Side-chain swaps in a minibinder against a phage head-to-tail stopper

The target is a head-to-tail stopper protein, or possibly one domain of it, from an unclassified member of the Caudoviricetes, the tailed phages. Its site spans strands, a helical stretch and loops, mixing hydrophobic side chains with basic residues and exposed backbone. All structures and binding outcomes here are computed rather than measured.

Target sequence: MLTSTTTRERIELVPGVPQLDSYGEPTTSHIFDPSRASRITRAKLARPSSSLREVEGFTLADNEAVLIVLRRFRPEGPYRIRADGVIWEPVSDPIVRQSLASGILTAVKLQTTPARPA

Starting binder, 92 residues: NILIAKLYKAMDKLFNNDSDDEEYFDRLVEEILKVAEEALKHIDSKKYLKDLKFYAMAASVVTSDPEYTKKIQKILKKINKKLAEVEEEESQ

Backbone model:
Amino acid sequence: MLTSTTTRERIELVPGVPQLDSYGEPTTSHIFDPSRASRITRAKLARPSSSLREVEGFTLADNEAVLIVLRRFRPEGPYRIRADGVIWEPVSDPIVRQSLASGILTAVKLQTTPARPA
Amino acid sequence: NILIAKLYKAMDKLFNNDSDDEEYFDRLVEEILKVAEEALKHIDSKKYLKDLKFYAMAASVVTSDPEYTKKIQKILKKINKKLAEVEEEESQ
Repeated sequence: MLTSTTTRERIELVPGVPQLDSYGEPTTSHIFDPSRASRITRAKLARPSSSLREVEGFTLADNEAVLIVLRRFRPEGPYRIRADGVIWEPVSDPIVRQSLASGILTAVKLQTTPARPA
Repeated sequence: NILIAKLYKAMDKLFNNDSDDEEYFDRLVEEILKVAEEALKHIDSKKYLKDLKFYAMAASVVTSDPEYTKKIQKILKKINKKLAEVEEEESQ
């Protein structure tokens, strides 16, 4: 039986970098290179099977999740989230919640599309 | 209210912690769970119930322990039930 004390989830921010054309000019396309990923601490990925999915009022399909970060989280520009061996695309603006005291929490709905046969 | 003050103190430690010390966070989560269960007996305010829900979610983020996760899930269910009761009373 595995216990939760073995590891925390590893959740990473993969920033987008503008793709260049053959002339070295930036395009509107972005590359999401995992080698540029950085860890997001105090974060959890809430899946459809998680009781946390209900807290932000999200109804989640199997290809959806909610990223919850215990701080203000607003990446500049396009990005992806790498977690659970999967690349997730943000599909909502960050929703920032504040406690009556000093707590800050951000929720972002994420989506991934499984490969489909042609 | 002494219970609410205890809860906010524990939550302040959680949000201002600069380490990944799992044992420390598990102690905070245990403290939060004790106080939250007792506070639920006395909180009837929609505002404070939503705030308690916020704290339960935050506790769930920092713990991977399955027993704490189950306890947090039970508290969230109680909070949502109480919120539904409060909202029904507001419609009278």

At the start, binder helix 3 supplies most of the interface. Its F54 lies against target R97 to S99 and G103 to I104 and L105, while its V61 meets target R42 to K44, I68 and L70. Each step swaps binder residues in the parent, meaning the best design so far.

Step 1. Carrying D12G, F25K, Y48L and V62A, the modelled complex appears less stable than the parent's. In helix 3, L48 only grazes target L100, where tyrosine rested, and in helix 2, K25 puts a positive charge near target R8. Lost packing and repulsion are both plausible causes, though neither is isolated. The swaps are dropped.

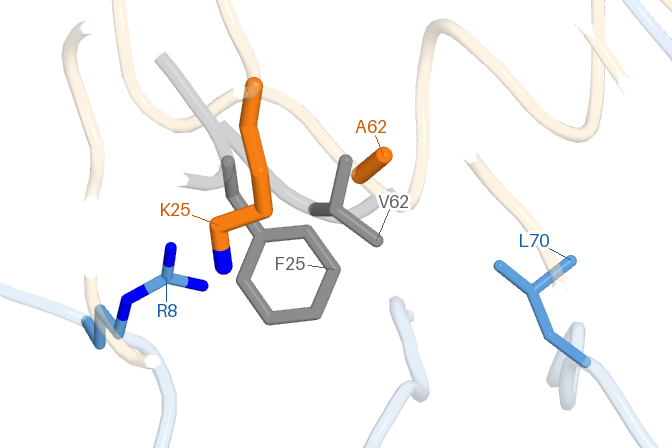
V62A and F25K near target R8 and L70, with old side chains gray, new ones orange and target residues blue. Only one of the repeated predictions is pictured each time, with dashes for its possible hydrogen bonds; the text goes by what most predictions agree on, which may be fewer bonds.

Step 2. Within the binder, S60Y increases predicted affinity for the target. This helix 3 position keeps its backbone hydrogen bond to target K44 and trades contact with target L52 for packing against K44 and A46. The ring's broad surface may outweigh contacts lost elsewhere with target V55 and L105. Binder L14 also gains a backbone bond to target R42. S60Y joins the parent.

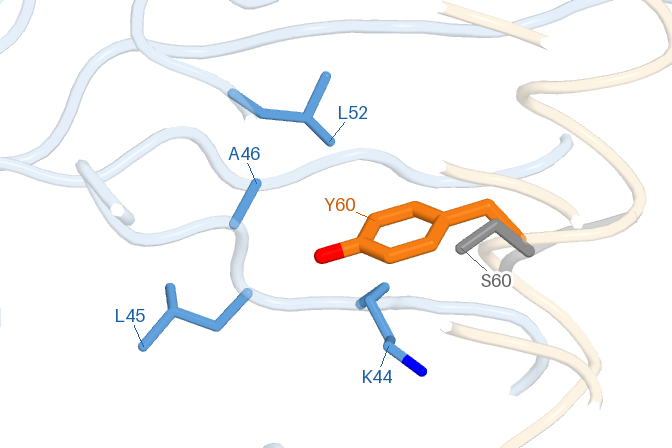
S60Y with target K44, A46 and L52.

Step 3. L76N is evaluated for its effect on binding, and the computed call is neutral. In helix 4, leucine only brushes target L52 and asparagine only brushes target E54, so little seems at stake. The parent keeps L76.

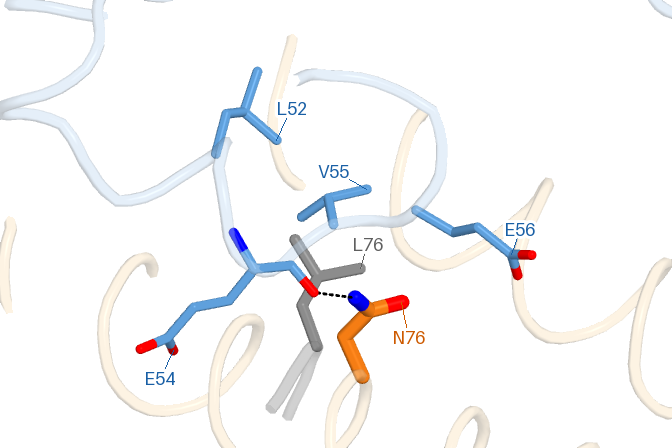
L76N with target L52, E54, V55 and E56.

Step 4. The variant with E22L, F54D, M57L and V62I underperforms the parent in predicted binding. Binder D54 gains a salt bridge to target R97 and a hydrogen bond to the target L100 backbone, but gives up the ring's contacts with target Q98 and G103 to L105. Binder L57 also sits more loosely on target I68. Polar bonds probably cannot repay the lost packing, although the swaps are not separated. None is kept.

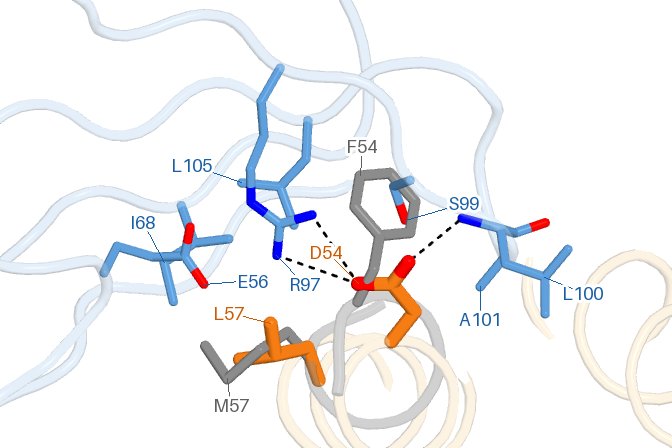
F54D and M57L with target I68, R97, S99, L100 and L105.

Step 5. V62I alone: a probable wash in predicted binding. Either side chain, in helix 3, only skims target L70 and a nearby arginine. This suggests the previous loss owes more to the other swaps. The parent stands.

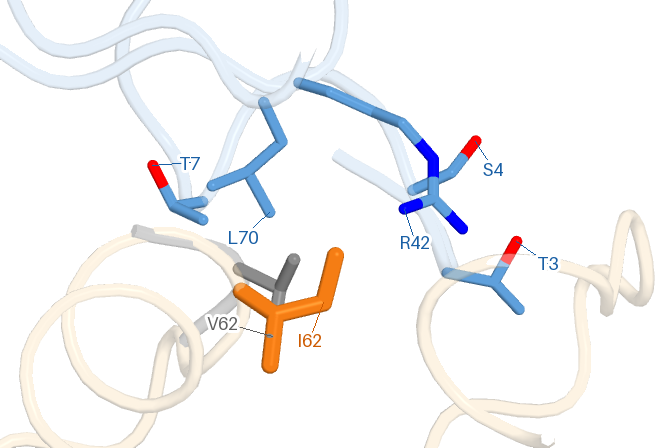
V62I with target T7, R42 and L70.

Step 6. With M11G, the modelled complex appears more stable than the parent's. Neither residue at this helix 1 position holds a lasting contact with the target. Binder Y55 gains a hydrogen bond to target S99, but the contacts do not explain how glycine helps. M11G is carried forward.

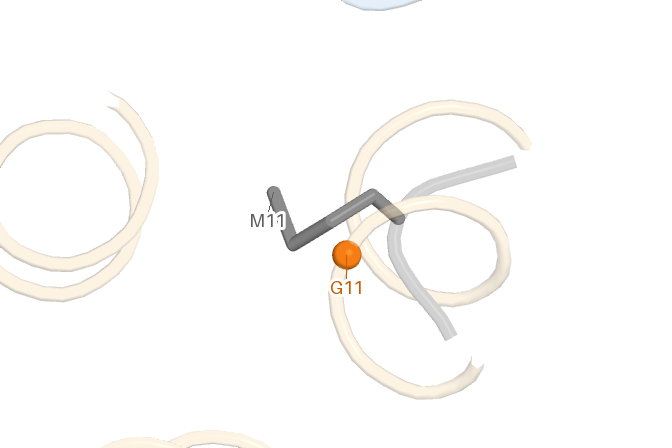
M11G, with no target residue near enough to draw.

Step 7. Together, Y8Q, D12G, L14A and D18A decrease the binder's predicted affinity. In helix 1, Q8 still meets target A101, but G12 loses a faint touch on target S102 and A14 loses the backbone bond to target R42. Binder loop position 18 stays out of contact. Smaller side chains may support helix 1 less well, though no single swap can be blamed. All are discarded.

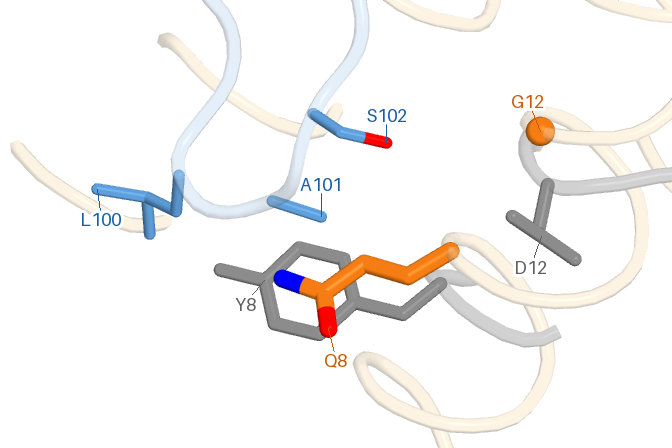
Y8Q and D12G with target L100, A101 and S102.

Step 8. F15L is assessed for binding, and the prediction is neutral. Leucine in helix 1 keeps the contact with target L70 and lets go of target G103 and I104, so the ring's extra reach seems dispensable. The parent retains F15.

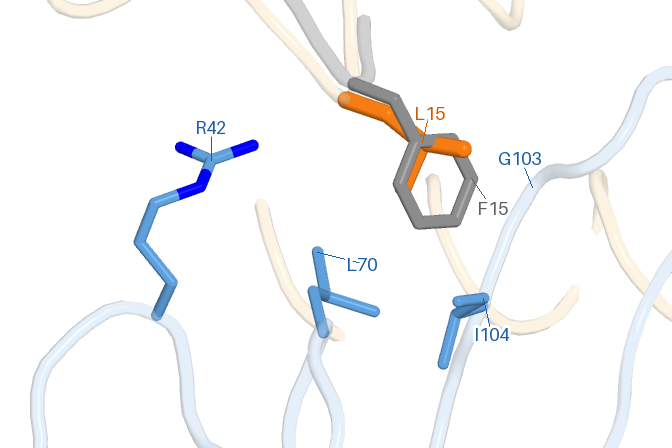
F15L with target R42, L70, G103 and I104.

Step 9. The variant with N16Y, N17S, S64A and Q73F outperforms the parent in predicted binding. Y16 in helix 1 rests against target S102 and bonds to its backbone. In the binder's loops, S17 hydrogen-bonds to target R42 through backbone and side chain, while A64 trades a bond to target T7 for packing against T6 and R8. F73 in helix 4 extends its contact from target L52 to S51 and V55. Wider coverage around the site's rim probably helps, with the credit shared. All four enter the parent.

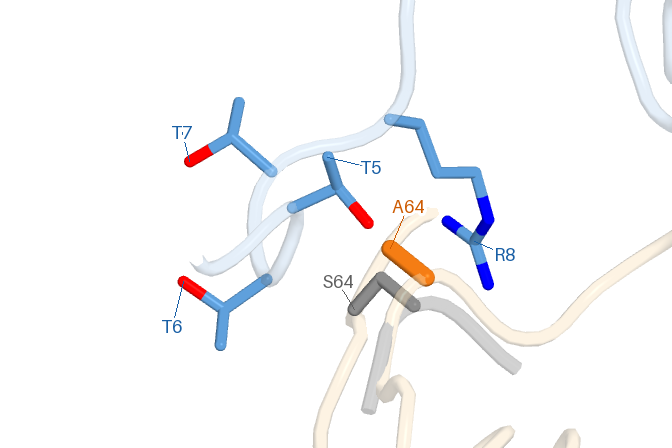
S64A with target T5, T6, T7 and R8.

Step 10. Y55T: a probable large impairment in predicted binding. The helix 3 tyrosine lies against target S99 and hydrogen-bonds to both S99 and the G103 backbone. The shorter threonine bonds to target S102 instead, while binder D12, L14 and Y16 lose hydrogen bonds to the target. Tyrosine may therefore hold this target loop where helix 1 can also engage it. Y55 stays.

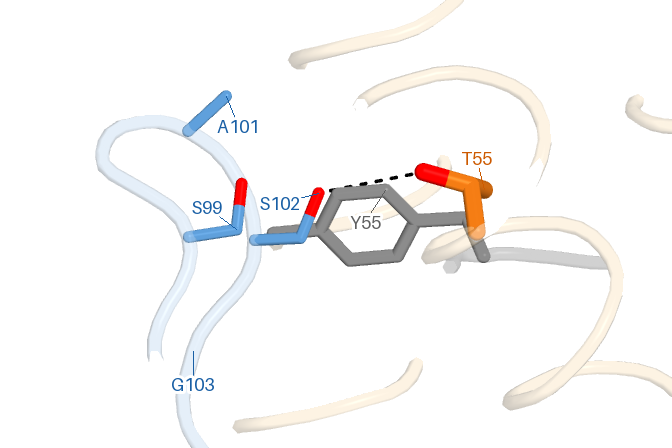
Y55T with target S99, A101, S102 and G103.

Step 11. Carrying Y8P, L14E, Y16E and E22W, the modelled complex appears far less stable than the parent's. The original residues meet target A101, R42, S102 and R8, respectively. The variant cannot be placed reliably, so its contacts are unknown. Proline and the new charges could disrupt helix 1, but that is inference. The parent is unchanged.

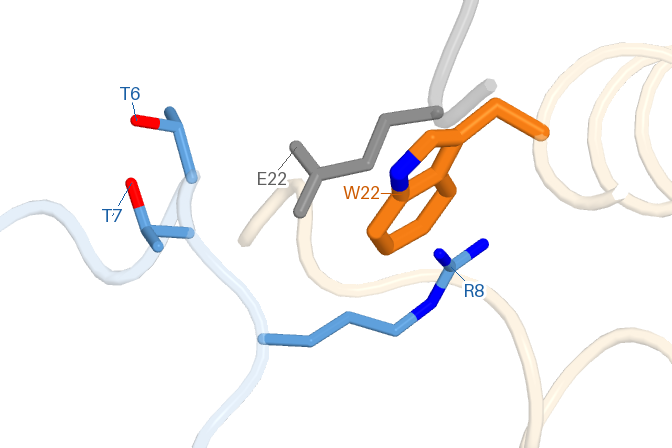
E22W laid onto the parent's pose, with target T6, T7 and R8.

Step 12. The swaps K13Y, E22D, T63S and A64G leave predicted affinity essentially unaltered. D22 in helix 2 replaces a bond to the backbone of target R8 with a salt bridge to it, while binder G64 loses packing in that region, so the effects may cancel. Binder S63 keeps the backbone bond to target K44, and binder Y13 makes no lasting contact. The set is not adopted.

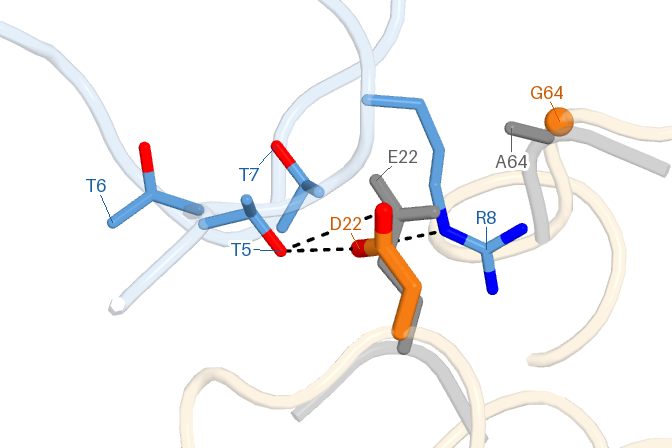
E22D and A64G with target T5, T6, T7 and R8.

Step 13. F25H is evaluated for binding, and the computed call is neutral. The helix 2 phenylalanine lies against target R8 and R42. Histidine stays on R8 and adds a hydrogen bond there but leaves R42, and binder K77 loses its salt bridge to target E54. The trade looks even, and F25 remains.

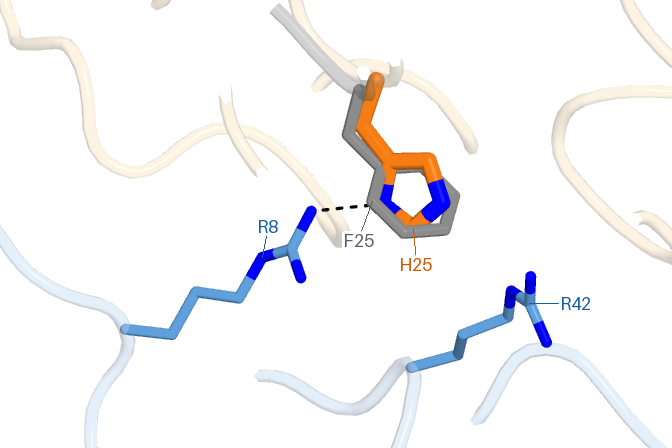
F25H with target R8 and R42.

Step 14. The L14I variant parallels the parent in predicted binding. This position reaches target R42 through its backbone, and the bond survives, plausibly because isoleucine has similar hydrophobic bulk. The parent keeps L14.

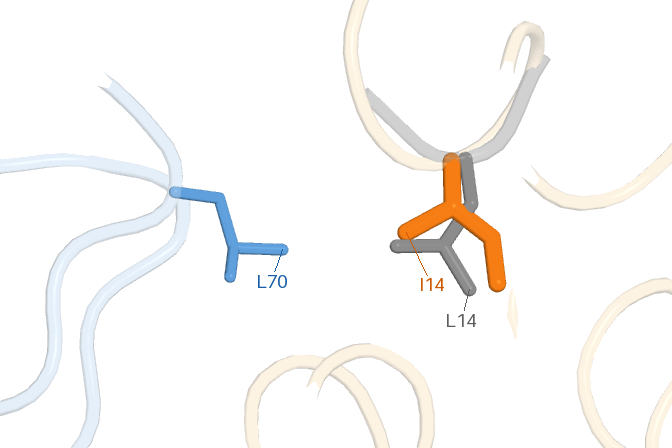
L14I with target L70.

Step 15. F15Q: a probable wash, by prediction. Glutamine preserves the ring's contacts with target L70, G103 and I104 and adds hydrogen bonds to the L70 and I104 backbones. The cost of burying an amide, and the loss of binder S17's side-chain bond to target R42, may offset these. The swap is left out.

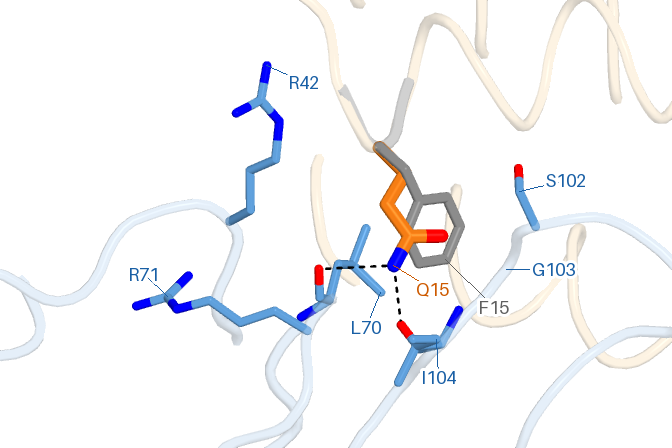
F15Q with target R42, L70, G103 and I104.

Step 16. With F25E, the modelled complex appears about as stable as the parent's. Glutamate replaces ring packing against target R8 and R42 with salt bridges to both, while binder S17 loses a bond to R42 and binder F73 leaves target L52. Charge pairing seems to suit these arginines about as well as an aromatic face does. The parent stands.

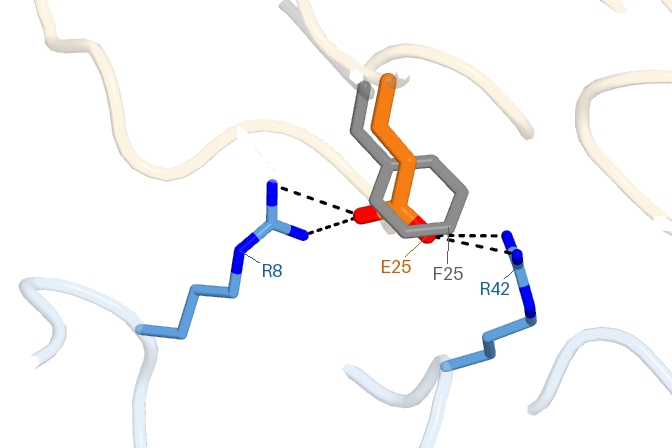
F25E with target R8 and R42.

The best design overall comes from step 9 and carries M11G, N16Y, N17S, S60Y, S64A and Q73F. It is predicted to bind far better than the start, with a confidently modelled interface.

Final binder: NILIAKLYKAGDKLFYSDSDDEEYFDRLVEEILKVAEEALKHIDSKKYLKDLKFYAMAAYVVTADPEYTKKIFKILKKINKKLAEVEEEESQ

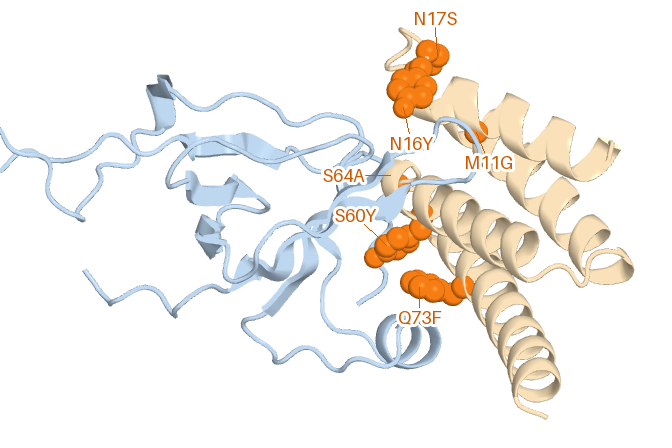
The whole final complex, with the target pale blue, the binder pale orange and side chains that differ from the start as orange spheres.

The predictions favor an interface built on aromatics in binder helix 3: F54 and Y55 against the target's R97 to L105 segment, and Y60 against target K44 and A46. Binder V61, never swapped, adds hydrophobic contact with target I68 and L70. At the rim, they favor as a group Y16 on target S102, a small polar S17 at target R42, a compact A64 by target T6 and R8, and F73 on the target helix. Glycine at binder position 11 is favored for reasons that remain unclear.

There is latitude at binder position 15, where phenylalanine, leucine and glutamine all reach target L70, and at position 25, where an aromatic or acidic side chain suits target R8. The clearest thing to avoid is shortening binder Y55 to threonine. On the weaker evidence of combined swaps, the predictions also discourage an acid in place of binder F54, a lysine beside target R8, and putting proline into helix 1 or stripping the side chains from its target-contacting positions.